# A Nanobody on an Acidic Face of LolB

The surface covered here is mostly acidic: a short helix, neighboring strands and nearby loops display aspartates and glutamates around a small greasy patch. It belongs to LolB from Nevskiaceae, the outer-membrane lipoprotein that receives other lipoproteins and helps insert them into that membrane. The binder is a nanobody, a single antibody domain that makes contact mainly through three loops, CDR1 to CDR3. Every structure and every binding outcome below was computed; nothing was measured at the bench.

Target, LolB: MKSRLIMTMAALTLLGGCAGMVRKNEPKTAEDHWDVRSEQLQKIDRFLMQARGSYGRLVPVKTDLRWQQNADGSFDLRVAGPFGIGATTITGTPDNVQVRSRGNTYQSNNPEQWIQDKMGWTLPLAGLRFWILGMPSPHSDADIDLDREGRVLTLEQDGWTLNYTEYQKAGSHQLPRKFDVSNSDVKLKIVVDSWNDLP

Starting nanobody: QVQLVESGGGLVQAGDSLRLSCAASGRYTIQAAMGWFRQAPGKERERVASIRWLLGITDYADSVKGRFTISRDNAKRTLYLQMNTLKPEDTAVYYCAARRARKPWYWGQGTQVTVSS

Predicted starting complex, target first:
């Protein structure tokens, strides 16, 4: 009895949605384009991103960035200055990382706080995993402004503001090429040179 | 700045159905949540139905569950409230509402719904 009621309510919900979606697969507005795009972006569970960045507001520090994301949720992030000087590698999962820096290896189950305390960097790793793809993190509410093609122009989430100024073709996708990530204290500017290993 | 304009209100009999519409205009924006609120004379404004945009989660006041359905059509930039089996106690001004993350709700001008016995 309860399972039939649950299935009936779910079917009515789906049918209710269908009643208002004549030609739902023919996007007409930026919001409709975003619906299609966001479903496709959510399927990206692996990639290799190579980028250049700068960190800071007054005298930005130039960096090279390499982000390998694996389908099982693990990742390898390398941040380095010119010619590889000062390389820091962050490897692991969002809940537990190994940080390798200046010949030392550290473990942390709170990597963002550890990086803040030990390196003085404010690095929003949990959000960045999604923001670099031009989408919000799925773990909290966000405010999103779109371009006419349904790609994110600006995003506010978890106290951060993102501005996406350029997109590029990456396999079958359109992914960010130029964007910045900022809060009141810091600004991170990113130029993505390549996207690889996309599904 | 997204502007919200309600329509579809009116005078109906108990047991009737009515569909409210809310047209959004201005910048192309995905709000953290959108919804419908109502205010009867002498009462506080109350939430009737809401949808959290990114997660697609809907929520309804107990007094309207099973009778009202919130939905959206992004191609038309329109939010709907389908109101079935209307009762005199559903009489109120109905407001389309939206909020950004961490910000209070903001409202349209409202549309009157009157349900007579």

Residues are numbered sequentially along each chain, not by an antibody scheme. On the target, Glu31, Asp35, Asp141, Asp143 and Asp145 supplied negative charge, while Trp34, Ile144 and Leu146 formed the greasy patch. The starting binder set arginines against the acids and CDR1 against the patch. Each mutant below was compared with the incumbent, the best design so far.

## 1. Ala101→Ile

Binder residue 101 sits in CDR3. Its alanine touched target Asp141, and its backbone hydrogen-bonded to Asp143. The binder was altered by Ala101→Ile, and its predicted grip on the target was thereby tightened. This mutant became the incumbent. Ile101 kept the backbone bond and also reached Ala142 and the side of Asp143, although binder Arg99 lost its salt bridge with Asp141. The larger greasy side chain probably covered more of the surface.

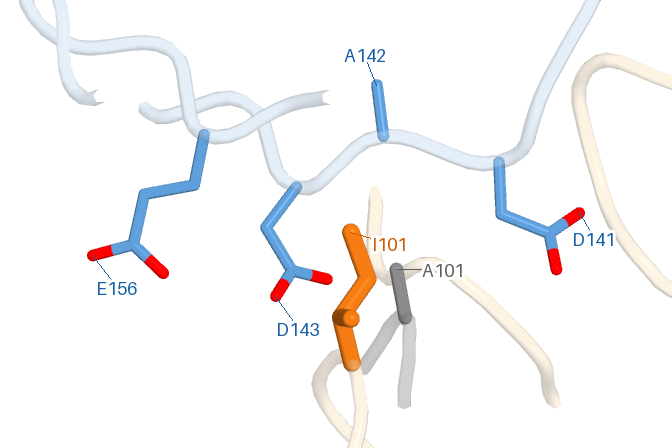
Ala101→Ile, with the old side chain in gray, the new one in orange and target residues Asp141, Ala142, Asp143 and Glu156 in blue. Only one of the repeated predictions is pictured each time, with dashes for its possible hydrogen bonds; the discussion ignores those that don't recur across predictions.

## 2. Tyr28→Leu/Arg100→Glu/Ile101→Tyr

In CDR1, Tyr28 lay against target Ala30, Glu31, Leu146 and Arg148 and shared a backbone pairing with Leu146. In CDR3, Arg100 formed salt bridges with Asp143 and Asp145, beside Ile101. The Tyr28→Leu/Arg100→Glu/Ile101→Tyr form of the binder was predicted to grip the target far less tightly, so the incumbent stayed. The model found no reliable placement for it. Glu100 would have put negative charge near two aspartates, a likely source of repulsion, though the edits were not tested apart.

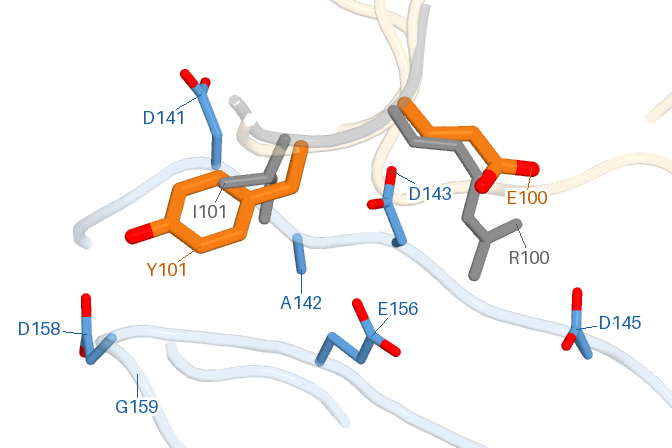
Arg100→Glu and Ile101→Tyr laid onto the earlier pose, near target Asp141, Asp143 and Asp145.

## 3. Tyr28→Val/Ile30→Val/Ala32→Phe

All three positions are in CDR1. Tyr28 made the contacts described above; Ile30 nestled against target Glu31, Trp34 and Ile144, with a backbone pairing to Ile144; Ala32 offered a backbone hydrogen bond to Asp143. The Tyr28→Val/Ile30→Val/Ala32→Phe variant bound the target much worse, probably, and was set aside. No trustworthy interface emerged. Valine is smaller than either residue it replaced, so lost greasy coverage may have contributed.

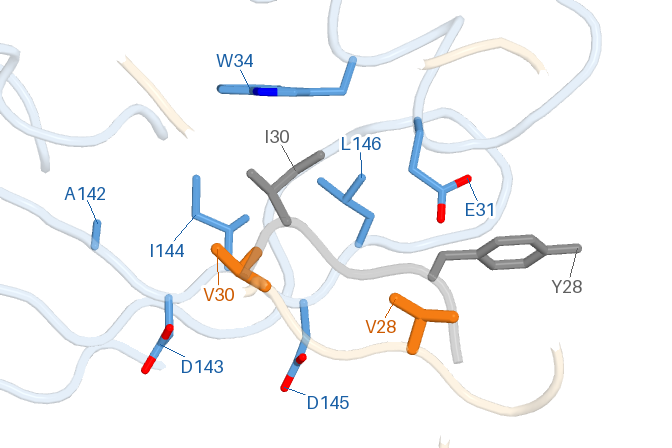
Tyr28→Val and Ile30→Val laid onto the earlier pose, near target Trp34, Ile144 and Leu146.

## 4. Ile30→Tyr/Arg52→Lys/Leu55→Arg

Ile30 filled the greasy patch. In CDR2, Arg52 held a salt bridge with target Asp141, and Leu55 rested on His139 and Ser140. Predicted binding with Ile30→Tyr/Arg52→Lys/Leu55→Arg worsened greatly, and the incumbent was retained. The mutant had no dependable modelled pose. Tyrosine is bulkier and more polar than isoleucine, which may have suited the patch poorly, but the trio hides each edit's share.

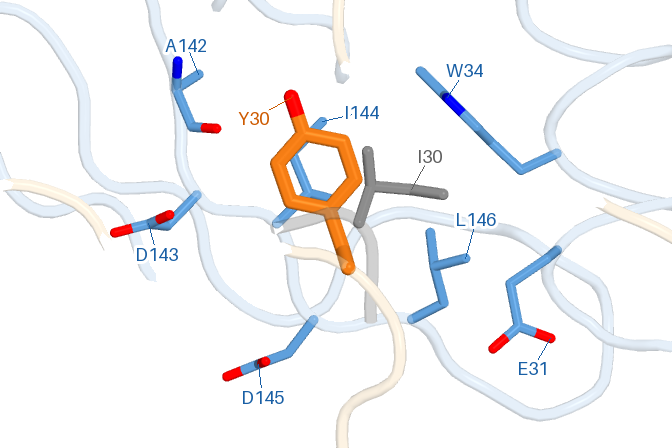
Ile30→Tyr laid onto the earlier pose, near target Glu31, Trp34, Ile144 and Leu146.

## 5. Thr29→Ser/Arg52→Lys/Leu55→Phe

Thr29, in CDR1, used its backbone to bond Glu31 and its side chain to bond Asp145 and the backbone of Ile144. Arg52 and Leu55 still met Asp141 and the His139–Ser140 loop. Judged against the incumbent, Thr29→Ser/Arg52→Lys/Leu55→Phe conferred much diminished predicted binding to the target, and was dropped. The binder shifted: Ser29 only grazed its old partners, and Phe55 moved to Pro138. Lys52 kept its salt bridge, as its positive charge would allow, so loss of that bridge cannot explain the result.

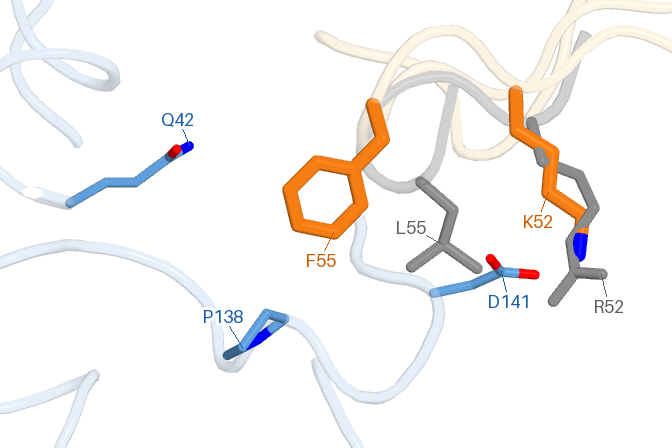
Arg52→Lys and Leu55→Phe, with the old binder laid onto the new pose, near target Pro138 and Asp141.

## 6. Tyr28→Asn

This edit tested position 28 alone, where Tyr28 touched target Ala30, Glu31, Leu146 and Arg148. Applied to the incumbent, Tyr28→Asn was predicted to disfavor binding, and was not kept. Asn28 retained Ala30, Leu146 and the backbone pairing, but lost Glu31 and Arg148. The pose also moved, costing Arg27 its salt bridge with Asp145 and Thr29 two hydrogen bonds. The smaller side chain probably covered too little here.

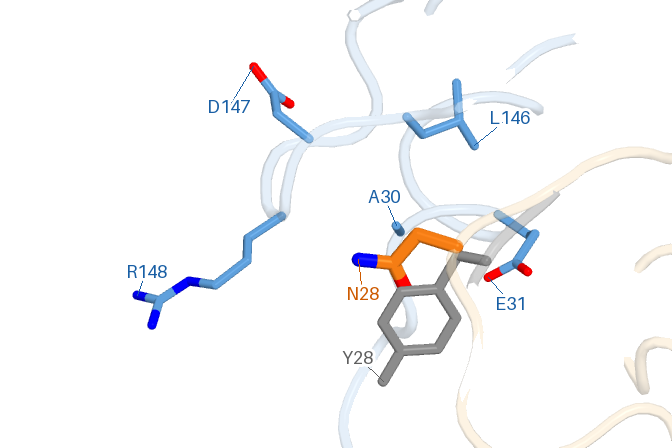
Tyr28→Asn near target Ala30, Glu31, Leu146 and Arg148.

## 7. Tyr28→Phe/Arg100→Pro/Arg102→Asn

Tyr28 and Arg100 held their established contacts, while Arg102, in CDR3, only brushed target Gly159. The binder was altered by Tyr28→Phe/Arg100→Pro/Arg102→Asn, and its predicted grip on the target was thereby greatly loosened. The incumbent survived. The modelled complex was too uncertain to read contacts from. Proline carries no charge to answer Asp143 and Asp145, a plausible part of the loss.

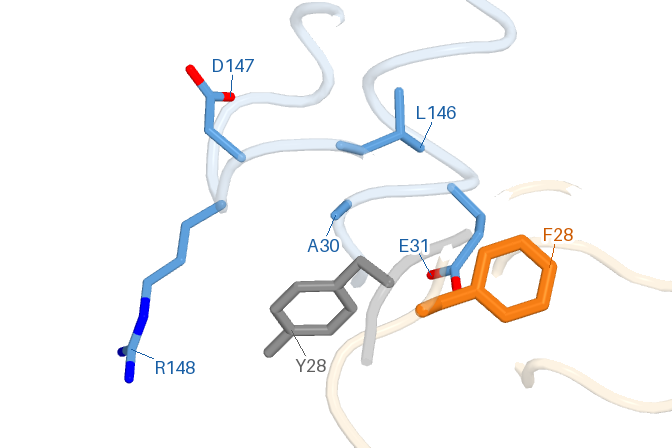
Tyr28→Phe laid onto the earlier pose, near target Ala30, Glu31, Leu146 and Arg148.

## 8. Thr29→Arg/Arg52→Val/Leu55→Tyr

Thr29 bonded with target Glu31, Ile144 and Asp145; Arg52 bridged to Asp141; Leu55 lay on His139 and Ser140. The Thr29→Arg/Arg52→Val/Leu55→Tyr form of the binder was predicted to grip the target far less tightly, leaving the incumbent in place. Again, no pose could be relied on. Uncharged valine could not replace the salt bridge to Asp141, which may have mattered.

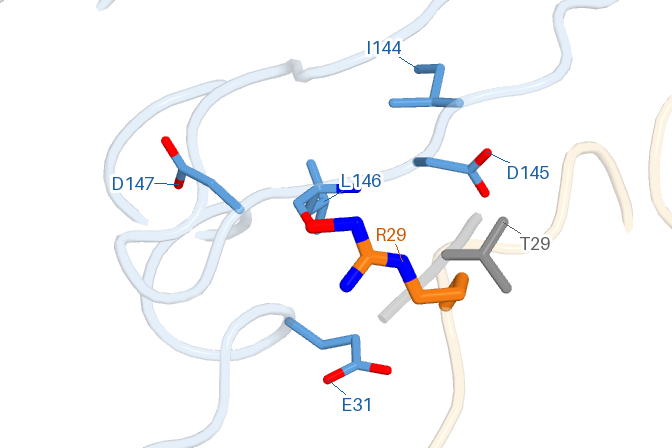
Thr29→Arg near target Glu31, Ile144 and Asp145.

## 9. Tyr28→Lys/Ile30→Ala/Leu55→Ile

Tyr28 and Ile30 covered the greasy patch and its edge, and Leu55 sat on the His139–Ser140 loop. The Tyr28→Lys/Ile30→Ala/Leu55→Ile variant bound the target much worse, probably, and was discarded. Its position on the target could not be settled. Alanine at 30 leaves far less greasy surface for Trp34 and Ile144, a likely contributor.

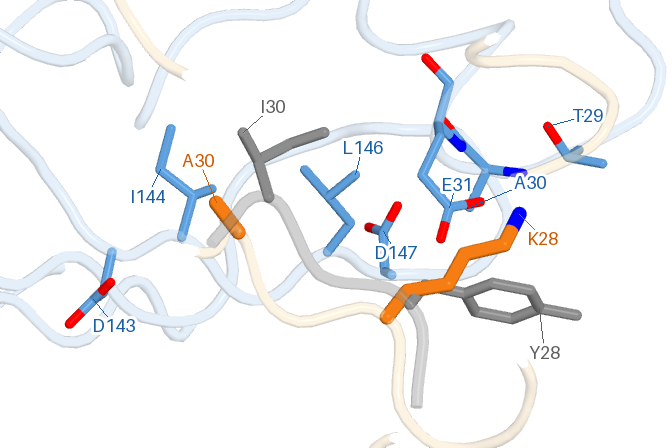
Tyr28→Lys and Ile30→Ala laid onto the earlier pose, near target Ala30, Glu31, Ile144 and Leu146.

## 10. Ile101→His

Ile101 touched target Asp141, Ala142 and Asp143 and hydrogen-bonded to Asp143 through its backbone. Predicted binding with this single edit, Ile101→His, worsened, so isoleucine stayed. His101 kept the backbone bond and Asp141 but gave up its packing on Ala142 and Asp143. A more polar ring probably made a poorer cover than isoleucine.

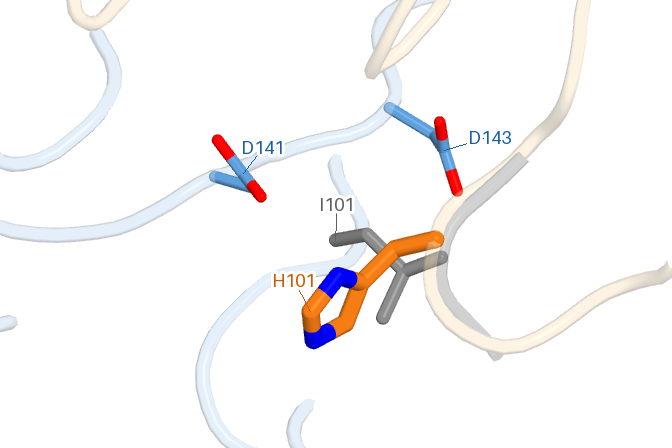
Ile101→His, with the old binder laid onto the new pose, near target Asp141 and Asp143.

## 11. Thr29→Arg/Arg52→Pro/Arg100→Gln

Thr29 made its hydrogen bonds, Arg52 bridged to target Asp141, and Arg100 bridged to Asp143 and Asp145. Judged against the incumbent, Thr29→Arg/Arg52→Pro/Arg100→Gln conferred much diminished predicted binding to the target, and was rejected. No convincing complex was obtained. Two positive charges facing aspartates had gone, and the new arginine at 29 evidently did not compensate.

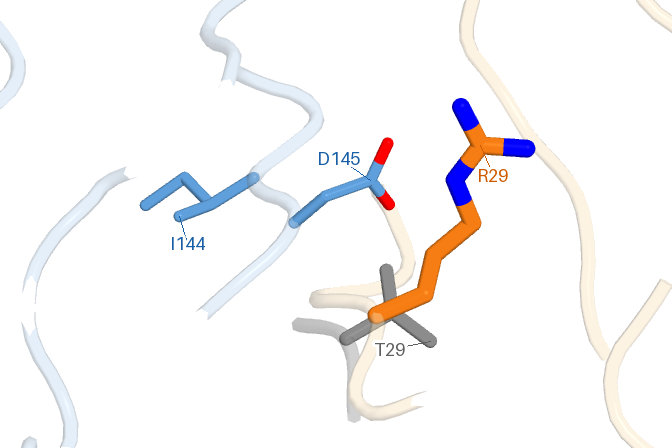
Thr29→Arg laid onto the earlier pose, near target Ile144 and Asp145.

## 12. Gln31→Pro/Arg102→Lys/Lys103→Glu

These residues lay at the margins. Gln31, in CDR1, skimmed target Ala142 and Asp143; Arg102 brushed Gly159; Lys103, also in CDR3, had no lasting contact. Applied to the incumbent, Gln31→Pro/Arg102→Lys/Lys103→Glu was predicted to favor binding, and the mutant became the new incumbent. Lys102 now came near Glu156, Ile101 packed against Glu156, and Ile30 gained Leu146. However, Ile30 lost Glu31, and the backbones of Thr29 and Ala32 each lost a hydrogen bond. These mixed changes do not clearly explain the gain.

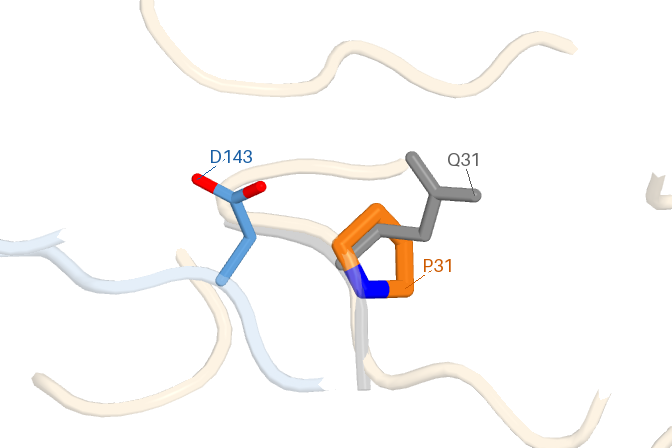
Gln31→Pro, with the old binder laid onto the new pose, near target Asp143.

## 13. Tyr28→Asn/Trp53→Pro/Leu55→Arg

Tyr28 still covered target Ala30, Glu31, Leu146 and Arg148. In CDR2, Trp53 skimmed Asp35 and Leu55 touched Ser140. The binder was altered by Tyr28→Asn/Trp53→Pro/Leu55→Arg, and its predicted grip on the target was thereby greatly tightened. It became the incumbent. Asn28 again kept only Ala30, Leu146 and the backbone pairing, and Pro53 touched nothing steadily. Arg55, however, formed a salt bridge with Asp141, an attraction of opposite charges that may have helped. The trio leaves the credit undivided.

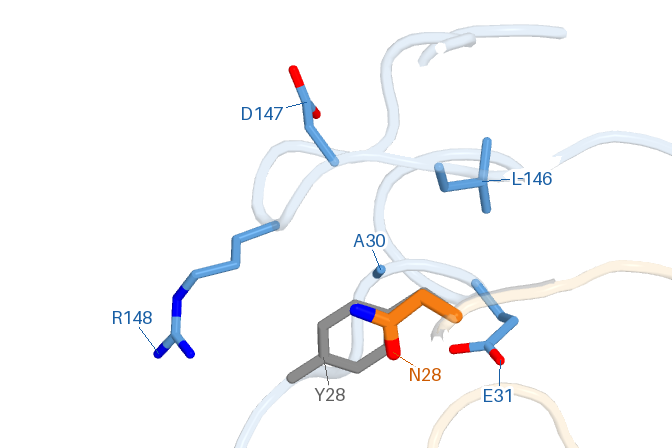
Tyr28→Asn near target Ala30, Glu31, Leu146 and Arg148.

## 14. Thr29→Asn/Ile30→Asn/Arg52→Lys

Thr29 hydrogen-bonded to target Asp145, Ile30 packed against Glu31, Trp34, Ile144 and Leu146, and Arg52 bridged to Asp141. The Thr29→Asn/Ile30→Asn/Arg52→Lys form of the binder was predicted to grip the target far less tightly, and the incumbent held. The model gave no firm pose. Polar Asn30 would probably have suited the greasy patch badly.

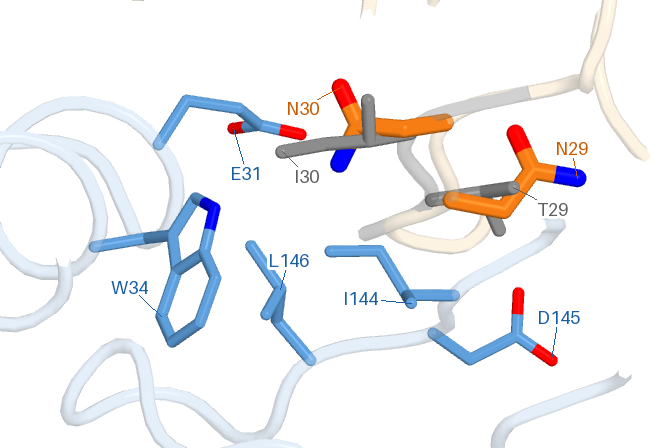
Thr29→Asn and Ile30→Asn near target Trp34, Ile144, Asp145 and Leu146.

## 15. Arg52→Lys/Ile101→His/Lys102→Asn

Arg52 bridged to target Asp141, Ile101 packed on Asp143 and Glu156, and Lys102 formed a salt bridge with Glu156. The Arg52→Lys/Ile101→His/Lys102→Asn variant bound the target worse, probably, and was not carried forward. Lys52 preserved its bridge, but His101 kept only its backbone bond to Asp143, and Asn102 made no steady contact. Losing the charge opposite Glu156 probably contributed.

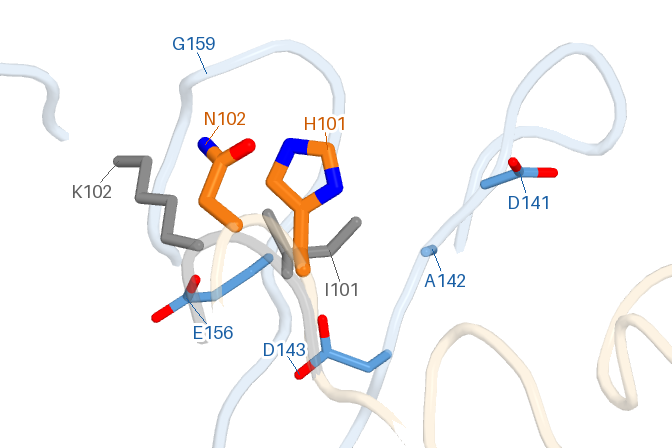
Ile101→His and Lys102→Asn near target Asp141, Asp143 and Glu156.

## The design that stood at the end

The overall best was the mutant from trial 13, predicted to bind far better than the starting nanobody. It combined the edits of trials 1, 12 and 13.

Final nanobody: QVQLVESGGGLVQAGDSLRLSCAASGRNTIPAAMGWFRQAPGKERERVASIRPLRGITDYADSVKGRFTISRDNAKRTLYLQMNTLKPEDTAVYYCAARRIKEPWYWGQGTQVTVSS

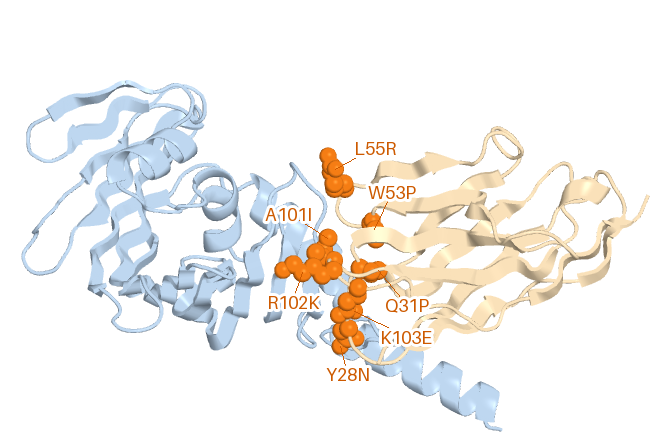
The whole final complex, with the target in pale blue, the binder in pale orange and the side chains that differ from the start as orange spheres.

## What this target wants from a binder

The predictions favor positive charge against the acidic surface. In the final model, Arg52 and Arg55 met Asp141, Arg100 met Asp143 and Asp145, and Lys102 met Glu156. Lysine at 52 could keep its bridge, yet every mutant carrying it fared worse, always alongside other edits. Arginine at 55 appeared in both a failed trio and a successful one, so its value depended on its company or remains masked.

They also favor greasy side chains where the surface allows. Isoleucine at 30 suited Trp34, Ile144 and Leu146; valine, tyrosine, alanine and asparagine there all appeared in failed groups. At 101, isoleucine beat both alanine and histidine in single-edit tests. Thr29 is best left alone, since every group that changed it fared far worse.

Position 28 calls for caution: asparagine hurt by itself in one background but belonged to the strongest trio in another. The clearest things to avoid are negative or uncharged residues at 100, polar or shrunken ones at 30, and the loss of positive charge at 52, though none of these was tested in isolation.